# Shaping a Minibinder for a DUF664 Domain-Containing Protein

A tyrosine stands out on the helical face of this target, a DUF664 domain-containing protein from Actinomycetes. Its ring lies among leucines, alanines and other nonpolar side chains, with arginines nearby, and the starting design, a 92-residue minibinder, laid its fourth helix across this surface. Nothing here was measured: every structure and every effect on binding came from a prediction.

Target sequence: MPSLTTLGGTVKHLRWVEVGWFHQVLGAASGDNRRAHQRDSEFVVADHETGTSLGDDYRVACATSRTLAAGHVLDVALPHHRMGQVSLRWIYVHMIEETARHAGQLDILREQIDAAQA

Starting binder sequence: SRREEYRRELRDLIRRMLKEAAKTLPDPEFREMARRILREFEEAERKTGPGRIRPGDYANIAAQVAILMALSGKEDLSEVLRLPQLVILIAI

The two are predicted to dock like this:
Amino acid sequence: MPSLTTLGGTVKHLRWVEVGWFHQVLGAASGDNRRAHQRDSEFVVADHETGTSLGDDYRVACATSRTLAAGHVLDVALPHHRMGQVSLRWIYVHMIEETARHAGQLDILREQIDAAQA
Amino acid sequence: SRREEYRRELRDLIRRMLKEAAKTLPDPEFREMARRILREFEEAERKTGPGRIRPGDYANIAAQVAILMALSGKEDLSEVLRLPQLVILIAI
Repeated sequence: MPSLTTLGGTVKHLRWVEVGWFHQVLGAASGDNRRAHQRDSEFVVADHETGTSLGDDYRVACATSRTLAAGHVLDVALPHHRMGQVSLRWIYVHMIEETARHAGQLDILREQIDAAQA
Repeated sequence: SRREEYRRELRDLIRRMLKEAAKTLPDPEFREMARRILREFEEAERKTGPGRIRPGDYANIAAQVAILMALSGKEDLSEVLRLPQLVILIAI
């Protein structure tokens, strides 16, 4: 059954993806560290987390990503702990693909949730 | 509400990107594609009312805009990424 927990968990995961690809690679001075965070827990909504709090965290993470990225040209070479080097262009293409894929999943989930509540 | 603000932002972004593409892309086929997508978006808004478009309708239009921008070589990748991000913010 589709659920608000599954929807929230996907948004929580997407926030961590923003952290891992934009914040950490572009050198945010401080903040969350995706490598220190247990990856399986990215989809698990804690008792204190709500749709509002998860949405706000995601919004803030996206805003931070935009600020960090604005300081670089797209073809800048950036060190990455797993891939060696990536460009900001590559990061954007990857993020567009993954974010759009999950947006489609959330669209389906929201529609199913709304239909069940109607 | 914040969801309504996201819908307005997404609507404005879709319209701006498509209107600019319809005027400025060098390939006339891409210009016509931008006009066709814009007409589809305007029709969807008329049928459901501004601010009442469901995430699914936005996701479909956002995907068409993203494909058009990719095919046209658009370099403003932050705007392209903002489209699915807004769909996500509307859905939650």

That tyrosine, the target's Y58, met Q85, I88 and L89 of the binder. Every replacement below was made in the binder, and each mutant was built on and compared with the best design up to that point, called the working design.

## Mutant 1: A91D

A91, at the end of the binder's helix 4, lay against target L106 and made a backbone hydrogen bond to R110. Binding to the target under A91D was predicted to be preserved, and the working design stayed as it was.

The aspartate kept both contacts and also leaned on R110, while binder Q85 gained a hydrogen bond to target R66. No salt bridge formed with R110, which may be why the added charge brought no benefit.

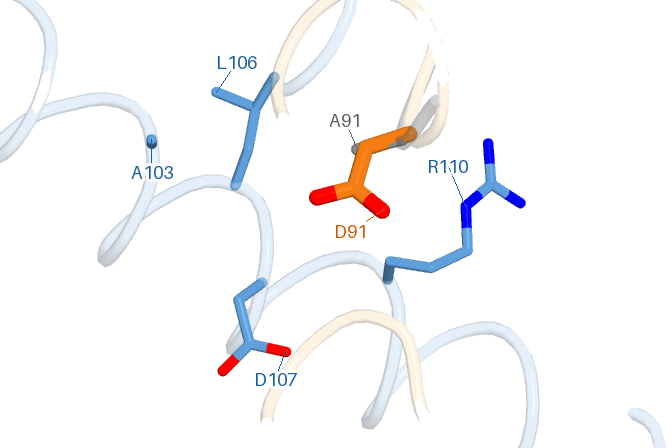
A91D near target L106, D107 and R110, with the old side chain in gray, the new one in orange and target residues in blue. Here and below, any dashes link polar atoms that lie close in one sampled model; some don't hold up in repeat predictions, and the text doesn't count them.

## Mutant 2: R2K+I92A

R2, in binder helix 1, formed a salt bridge with target D56 and sat close to the like-charged R59. The binder's terminal I92 touched target L7, V11, G51 and G55, and its backbone hydrogen-bonded to R110. R2K+I92A left predicted binding flat against the working design and was not kept.

Lysine retained the salt bridge, whereas alanine only grazed the target. The terminal side chain apparently contributed less than its contacts suggested.

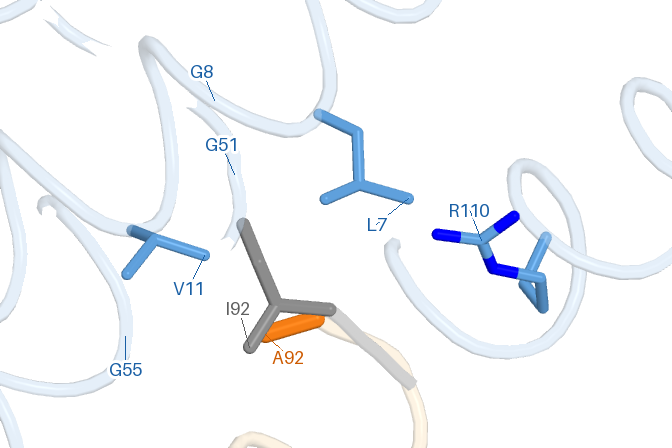
I92A with target L7, V11, G51, G55 and R110.

## Mutant 3: A91I

A91I put a branched hydrocarbon in place of the small alanine beside target L106 and R110. Computed binding affinity turned out higher, and this mutant became the working design.

Isoleucine kept the backbone hydrogen bond and rested against target L106, D107 and R110. Charged residues have nonpolar stretches too, and covering these along with the leucine probably accounted for the gain.

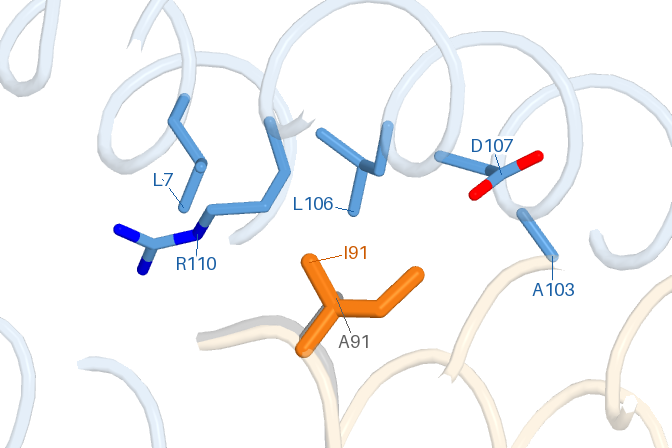
A91I with target L7, L106, D107 and R110.

## Mutant 4: P55K+P84L

P55, in binder helix 3, only brushed target D107, while P84, in helix 4, sat on T99 and A100. Our model estimated that P55K+P84L boosted binding, so both replacements were carried forward.

Leucine extended the packing to target I96, and lysine lay against R110 despite their like charges. A few contacts elsewhere lapsed, including binder G56's backbone hydrogen bond to D107. Leucine plausibly suited the nonpolar patch and, unlike proline, could donate a backbone hydrogen bond within the helix, but the credit belonged to the pair.

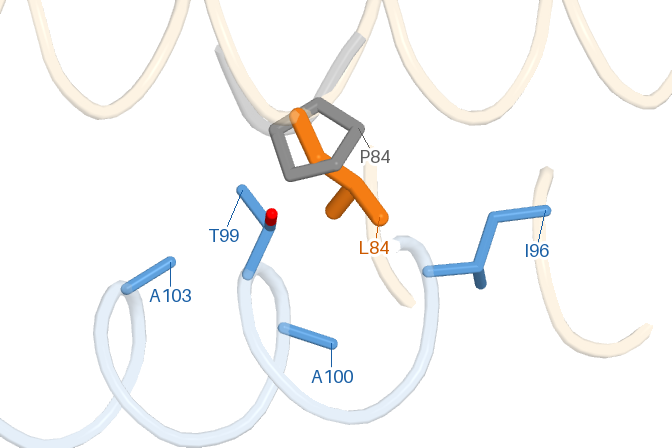
P84L with target I96, T99, A100 and A103.

## Mutant 5: Y6F+I92V

Y6, in binder helix 1, rested on target R59, and I92 now touched V11 and L106, with its backbone bonded to R110. For predicted binding, Y6F+I92V was inconsequential, and neither replacement was adopted.

Phenylalanine still lay on R59. Valine touched target L7 and V11 and kept the backbone bond. The tyrosine hydroxyl seemed dispensable, and the terminus again tolerated a smaller residue.

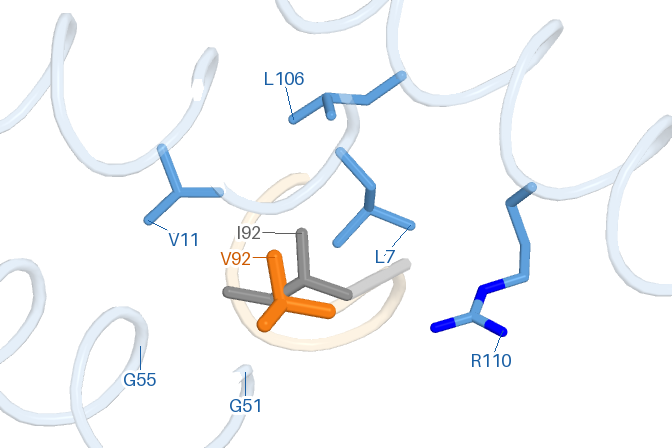
I92V with target L7, V11, L106 and R110.

## Mutant 6: R2I+L84D

Binder R2 paired with target D56, and L84 covered I96, T99 and A100. Predicted binding under R2I+L84D was severely impaired, and the mutant was discarded.

I2 made no lasting contact, and D84 no longer reached I96. Binder E75's salt bridge to target R89 and I92's backbone bond to R110 also disappeared. Stripping water from a carboxylate on a largely nonpolar patch is costly and was a likely cause, though the change at position 2 could have contributed.

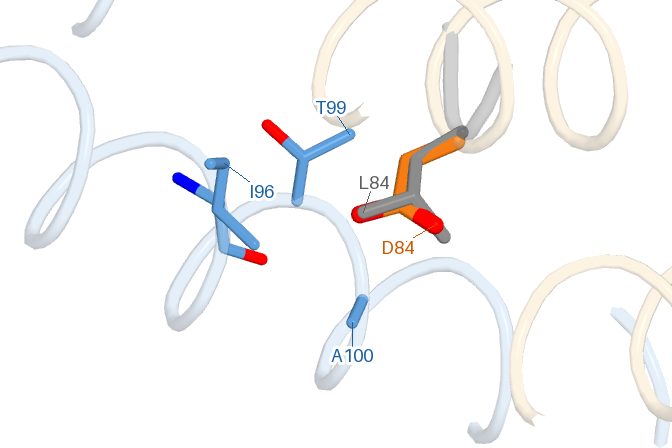
L84D with target I96, T99 and A100.

## Mutant 7: R2Q+L84W

R2Q+L84W altered the same binder residues, the arginine paired with target D56 and the leucine over I96, T99 and A100. Modelled binding was level with the working design, which was retained.

Glutamine scarcely reached D56, and tryptophan traded target I96 for A103. Unless the effects cancelled, the salt bridge was expendable and position 84 had room for a large ring. This pointed toward the aspartate as the main problem in the previous mutant.

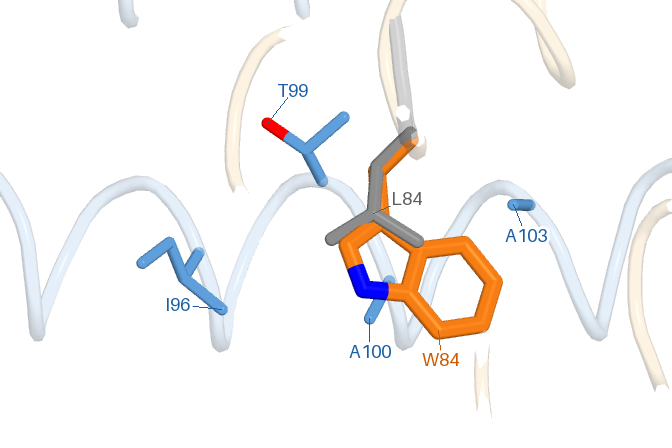
L84W with target I96, T99, A100 and A103.

## Mutant 8: K55E+Q85N

Binder K55 lay against target R110. Q85, in helix 4, hydrogen-bonded to target E18 and packed against Y58 and C62. Predicted affinity following K55E+Q85N turned out lower, so the pair was dropped.

Although opposite in charge to R110, E55 made no stable contact. The shorter N85 kept its packing but hydrogen-bonded to Y58 and R66 instead of E18. Losing either the reach to E18 or the lysine's packing could have been responsible.

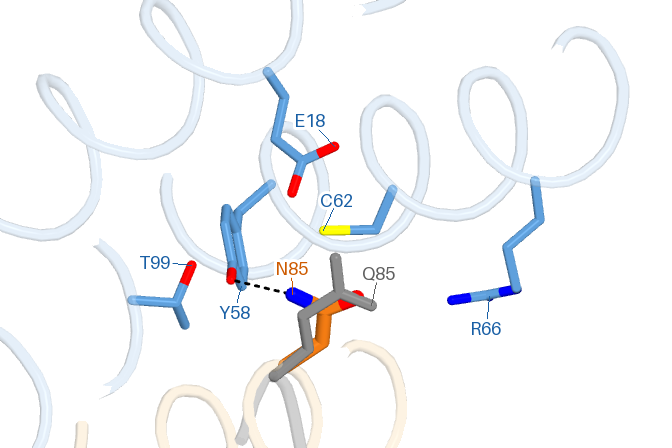
Q85N with target E18, Y58, C62 and R66.

## Mutant 9: G73N

G73, in the binder loop before helix 4, had no persistent contact with the target. Our model estimated that G73N greatly diminished binding, and the glycine stayed.

Asparagine just grazed target L74. Binder R54 gained a salt bridge to target E111, and L81 lost touch with T99. These changes hardly explained so large a loss; the loop may have needed the backbone freedom of glycine.

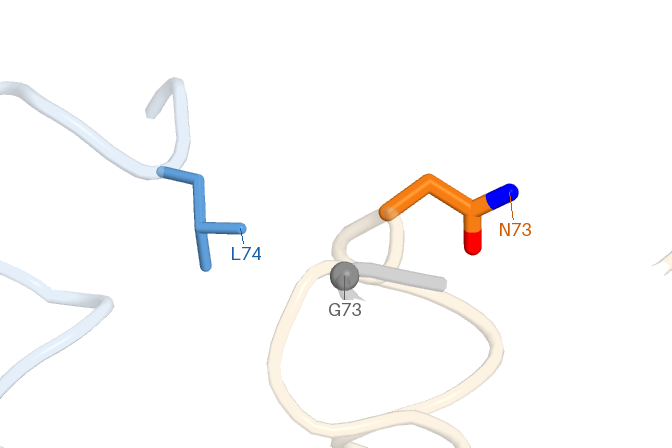
G73N near target L74, with the old binder laid onto the new pose.

## Mutant 10: R2K+E75Q

Binder R2 formed a salt bridge with target D56, and E75, in the loop before helix 4, formed one with target R89. For predicted binding, R2K+E75Q was harmful, and it was not kept.

K2 preserved its bridge, but the neutral Q75 lost contact with the target. Since R2K had been tolerated in mutant 2, the missing charge at position 75 was the likelier cause.

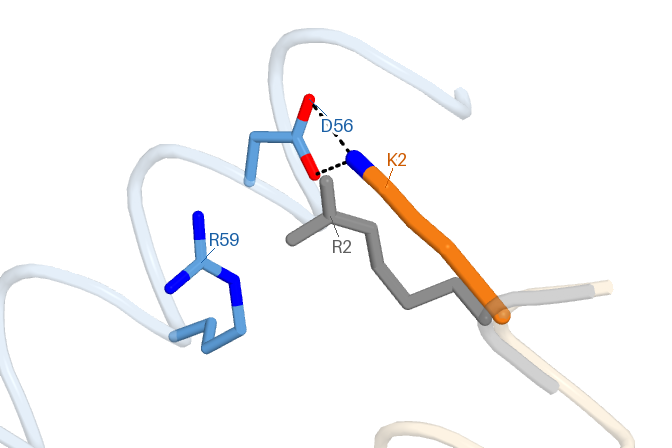
R2K with target D56 and R59.

## Mutant 11: L84K

L84K alone replaced the binder leucine that covered target I96, T99 and A100. Binding under L84K was predicted to be impaired, so leucine remained.

Lysine formed a salt bridge with target E18 and lay along M95, I96 and T99, and the binder shifted its pose. Binder R54 gained bridges to target D107 and E111, while R2 lost its bridge to D56 and Y6 left R59. The new charge pairs did not compensate, suggesting that this patch preferred an uncharged partner.

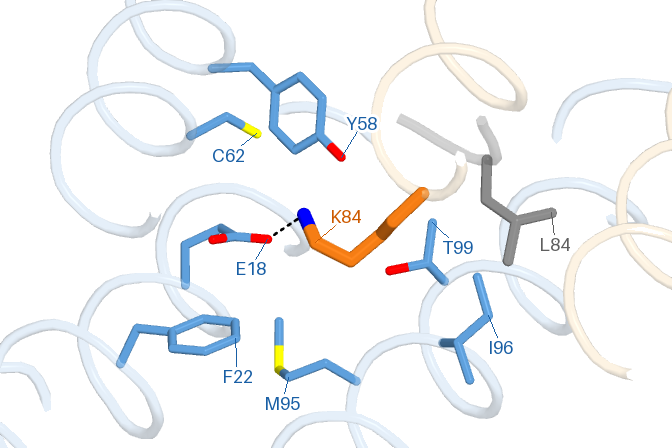
L84K with target E18, F22, M95, I96 and T99.

## Mutant 12: E75H

Binder E75 was paired with target R89. With E75H on the binder, computed binding was down against the working design, which stood.

Histidine, mostly neutral at physiological pH, found no stable partner. This single replacement supported the inference from mutant 10 that the acid facing R89 mattered.

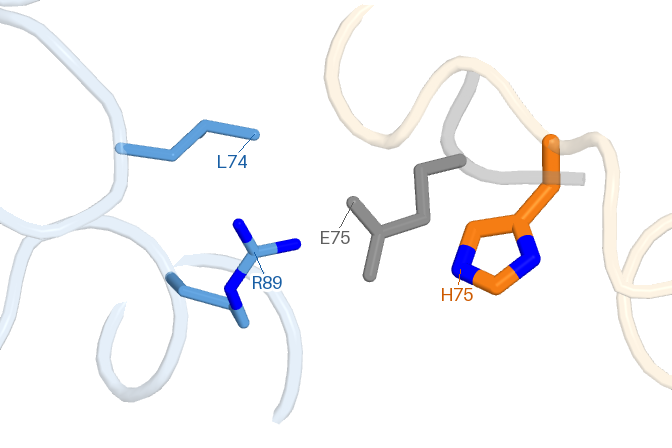
E75H with target L74 and R89.

## Mutant 13: K55Y+I88Y

Binder K55 rested on target R110, and I88, in helix 4, sat among L14, Y58, T99, A103 and L106. Predicted affinity following K55Y+I88Y turned out far lower, and the mutant was set aside.

Y55 stayed on R110 and made a backbone hydrogen bond to D107. Y88 left target Y58, reached V11 and H102, and hydrogen-bonded to the backbone of T99 and A103. Binder I91 lost D107, and I92 lost its bond to R110. The ring may have been too bulky for the pocket, although its effect was not separated from that of K55Y.

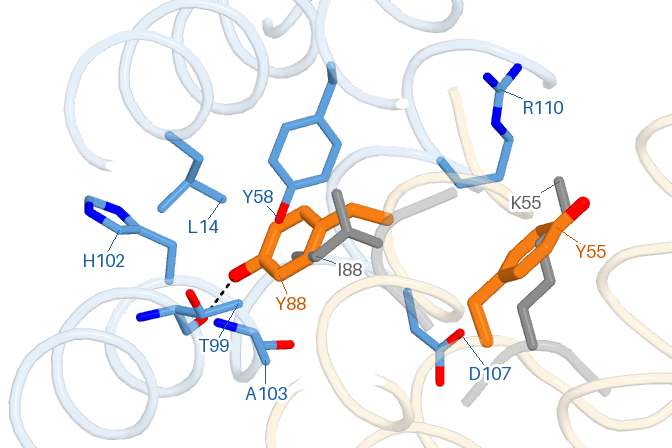
I88Y and K55Y with target L14, Y58, T99, H102, A103, D107 and R110.

## Mutant 14: Y6E+I91Q

Binder Y6 lay on target R59, while I91 covered L106, D107 and R110. Our model estimated that Y6E+I91Q sharply diminished binding, and the working design was unchanged.

E6 added a salt bridge to R59. Q91 kept L106 and its backbone bond but no longer packed against D107 or R110, and binder I92 lost its own bond to R110. Giving up the packing gained in mutant 3 was the more plausible cause.

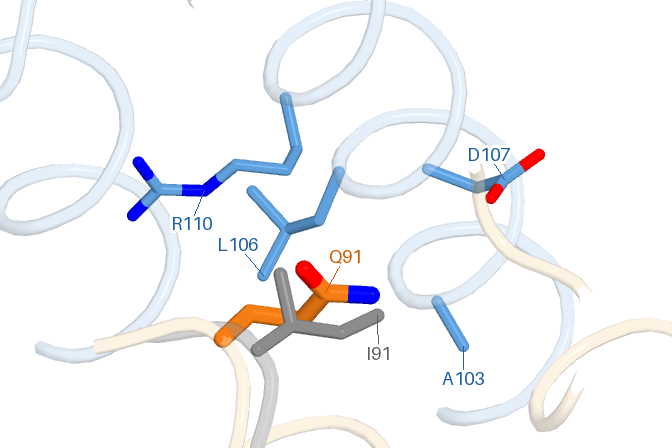
I91Q with target L106, D107 and R110.

## Mutant 15: L89K

L89, in binder helix 4, packed against target G55, Y58 and R59. For predicted binding, L89K was very harmful, and it was rejected.

Lysine kept only R59 of these partners and came close to target R66. Binder Q85 also lost its packing on Y58, and Y6 came off R59. Uncovering the target's tyrosine while adding positive charge between arginines probably explained the drop.

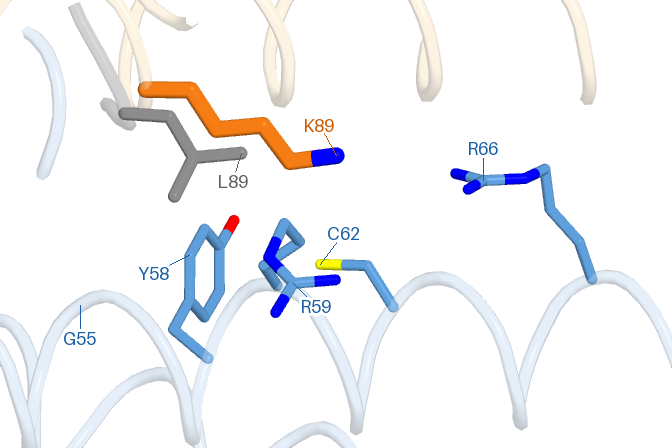
L89K with target G55, Y58, R59 and R66.

## Mutant 16: L18A+I88V

L18, in binder helix 1, had no regular contact with the target, while I88 occupied the pocket formed by L14, Y58, T99, A103 and L106. Modelled binding under L18A+I88V was heavily impaired, so neither replacement was kept.

A18 made no contact either, and valine lost only T99. So small an interface change left the result largely unexplained. The pocket may have been underfilled, or L18A may have weakened the binder's own fold.

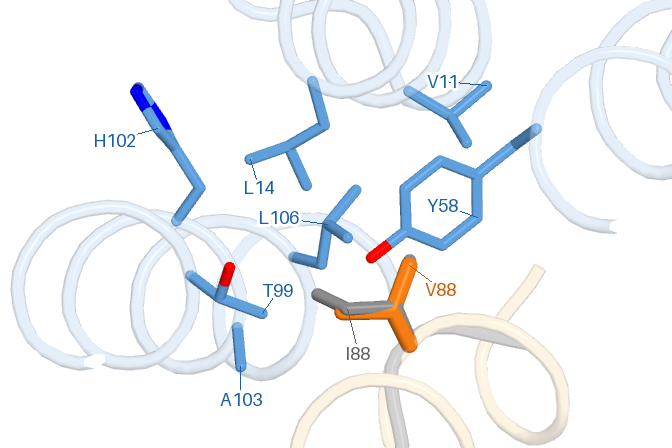
I88V with target L14, Y58, T99, A103 and L106.

## Mutant 17: Y6E+I67R

Binder Y6 rested on target R59, and I67, in helix 3, had no sustained contact with the target. Y6E+I67R put predicted binding up against the working design, and the mutant took its place.

E6 both lay against R59 and formed a salt bridge with it, while R67 stayed clear of the target. The charge pair was the visible explanation, though an indirect effect of I67R could not be excluded. The result also strengthened the case against I91Q in mutant 14.

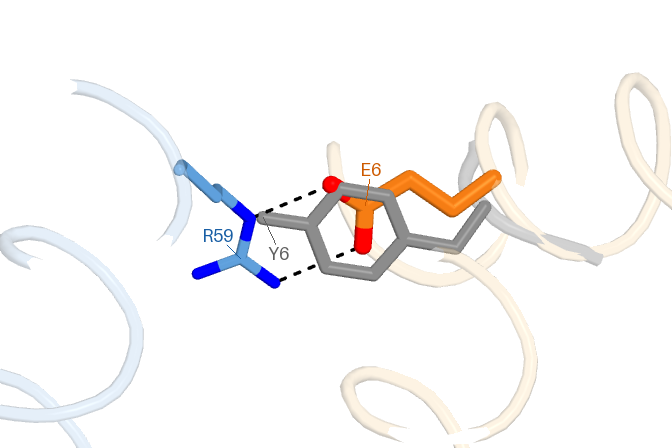
Y6E with target R59.

## Mutant 18: E6W

Binder E6 now packed against target R59 and paired with its charge. Computed affinity following E6W turned out lower, so glutamate was retained.

Tryptophan still lay on R59 but could not form the salt bridge, and binder L81 regained target T99. The arginine appeared to favor an opposite charge over an aromatic ring.

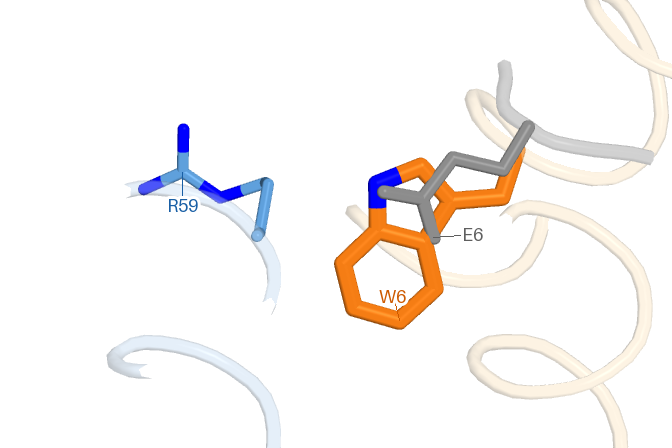
E6W with target R59.

## The final design

Mutant 17 was the best overall, carrying Y6E+P55K+I67R+P84L+A91I. It was predicted to bind far better than the starting design, and its interface was modelled with confidence.

Final binder sequence: SRREEERRELRDLIRRMLKEAAKTLPDPEFREMARRILREFEEAERKTGPGRIRKGDYANIAAQVARLMALSGKEDLSEVLRLLQLVILIII

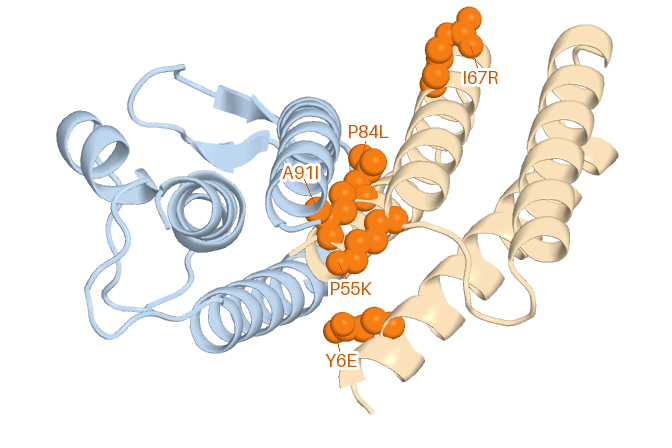
The whole final complex, with the target in pale blue, the binder in pale orange and side chains that differ from the start as orange spheres.

## What this target wants from a binder

The predictions favored a largely nonpolar face on binder helix 4. Isoleucine at 91 covered target L106, D107 and R110, and leucine at 89 covered Y58. Position 84, over I96, T99 and A100, suited leucine or tryptophan. Isoleucine at 88 and glutamine at 85, which reached target E18, looked worth keeping, although they were only changed in pairs. Binder L77, S78, V80 and L81 completed the face around target Y92 and I96 but were never varied.

Around that face, the predictions favored glutamate at binder positions 6 and 75, opposite target R59 and R89, and glycine at 73. K55 and R67 arrived in favorable pairs and had no separately established benefit, while positions 2 and 92 seemed tolerant.

The predictions argued against a charge at binder position 84, lysine at 89 and loss of the acid at 75. Less certainly, they disfavored glutamine at 91 and a larger or smaller side chain at 88.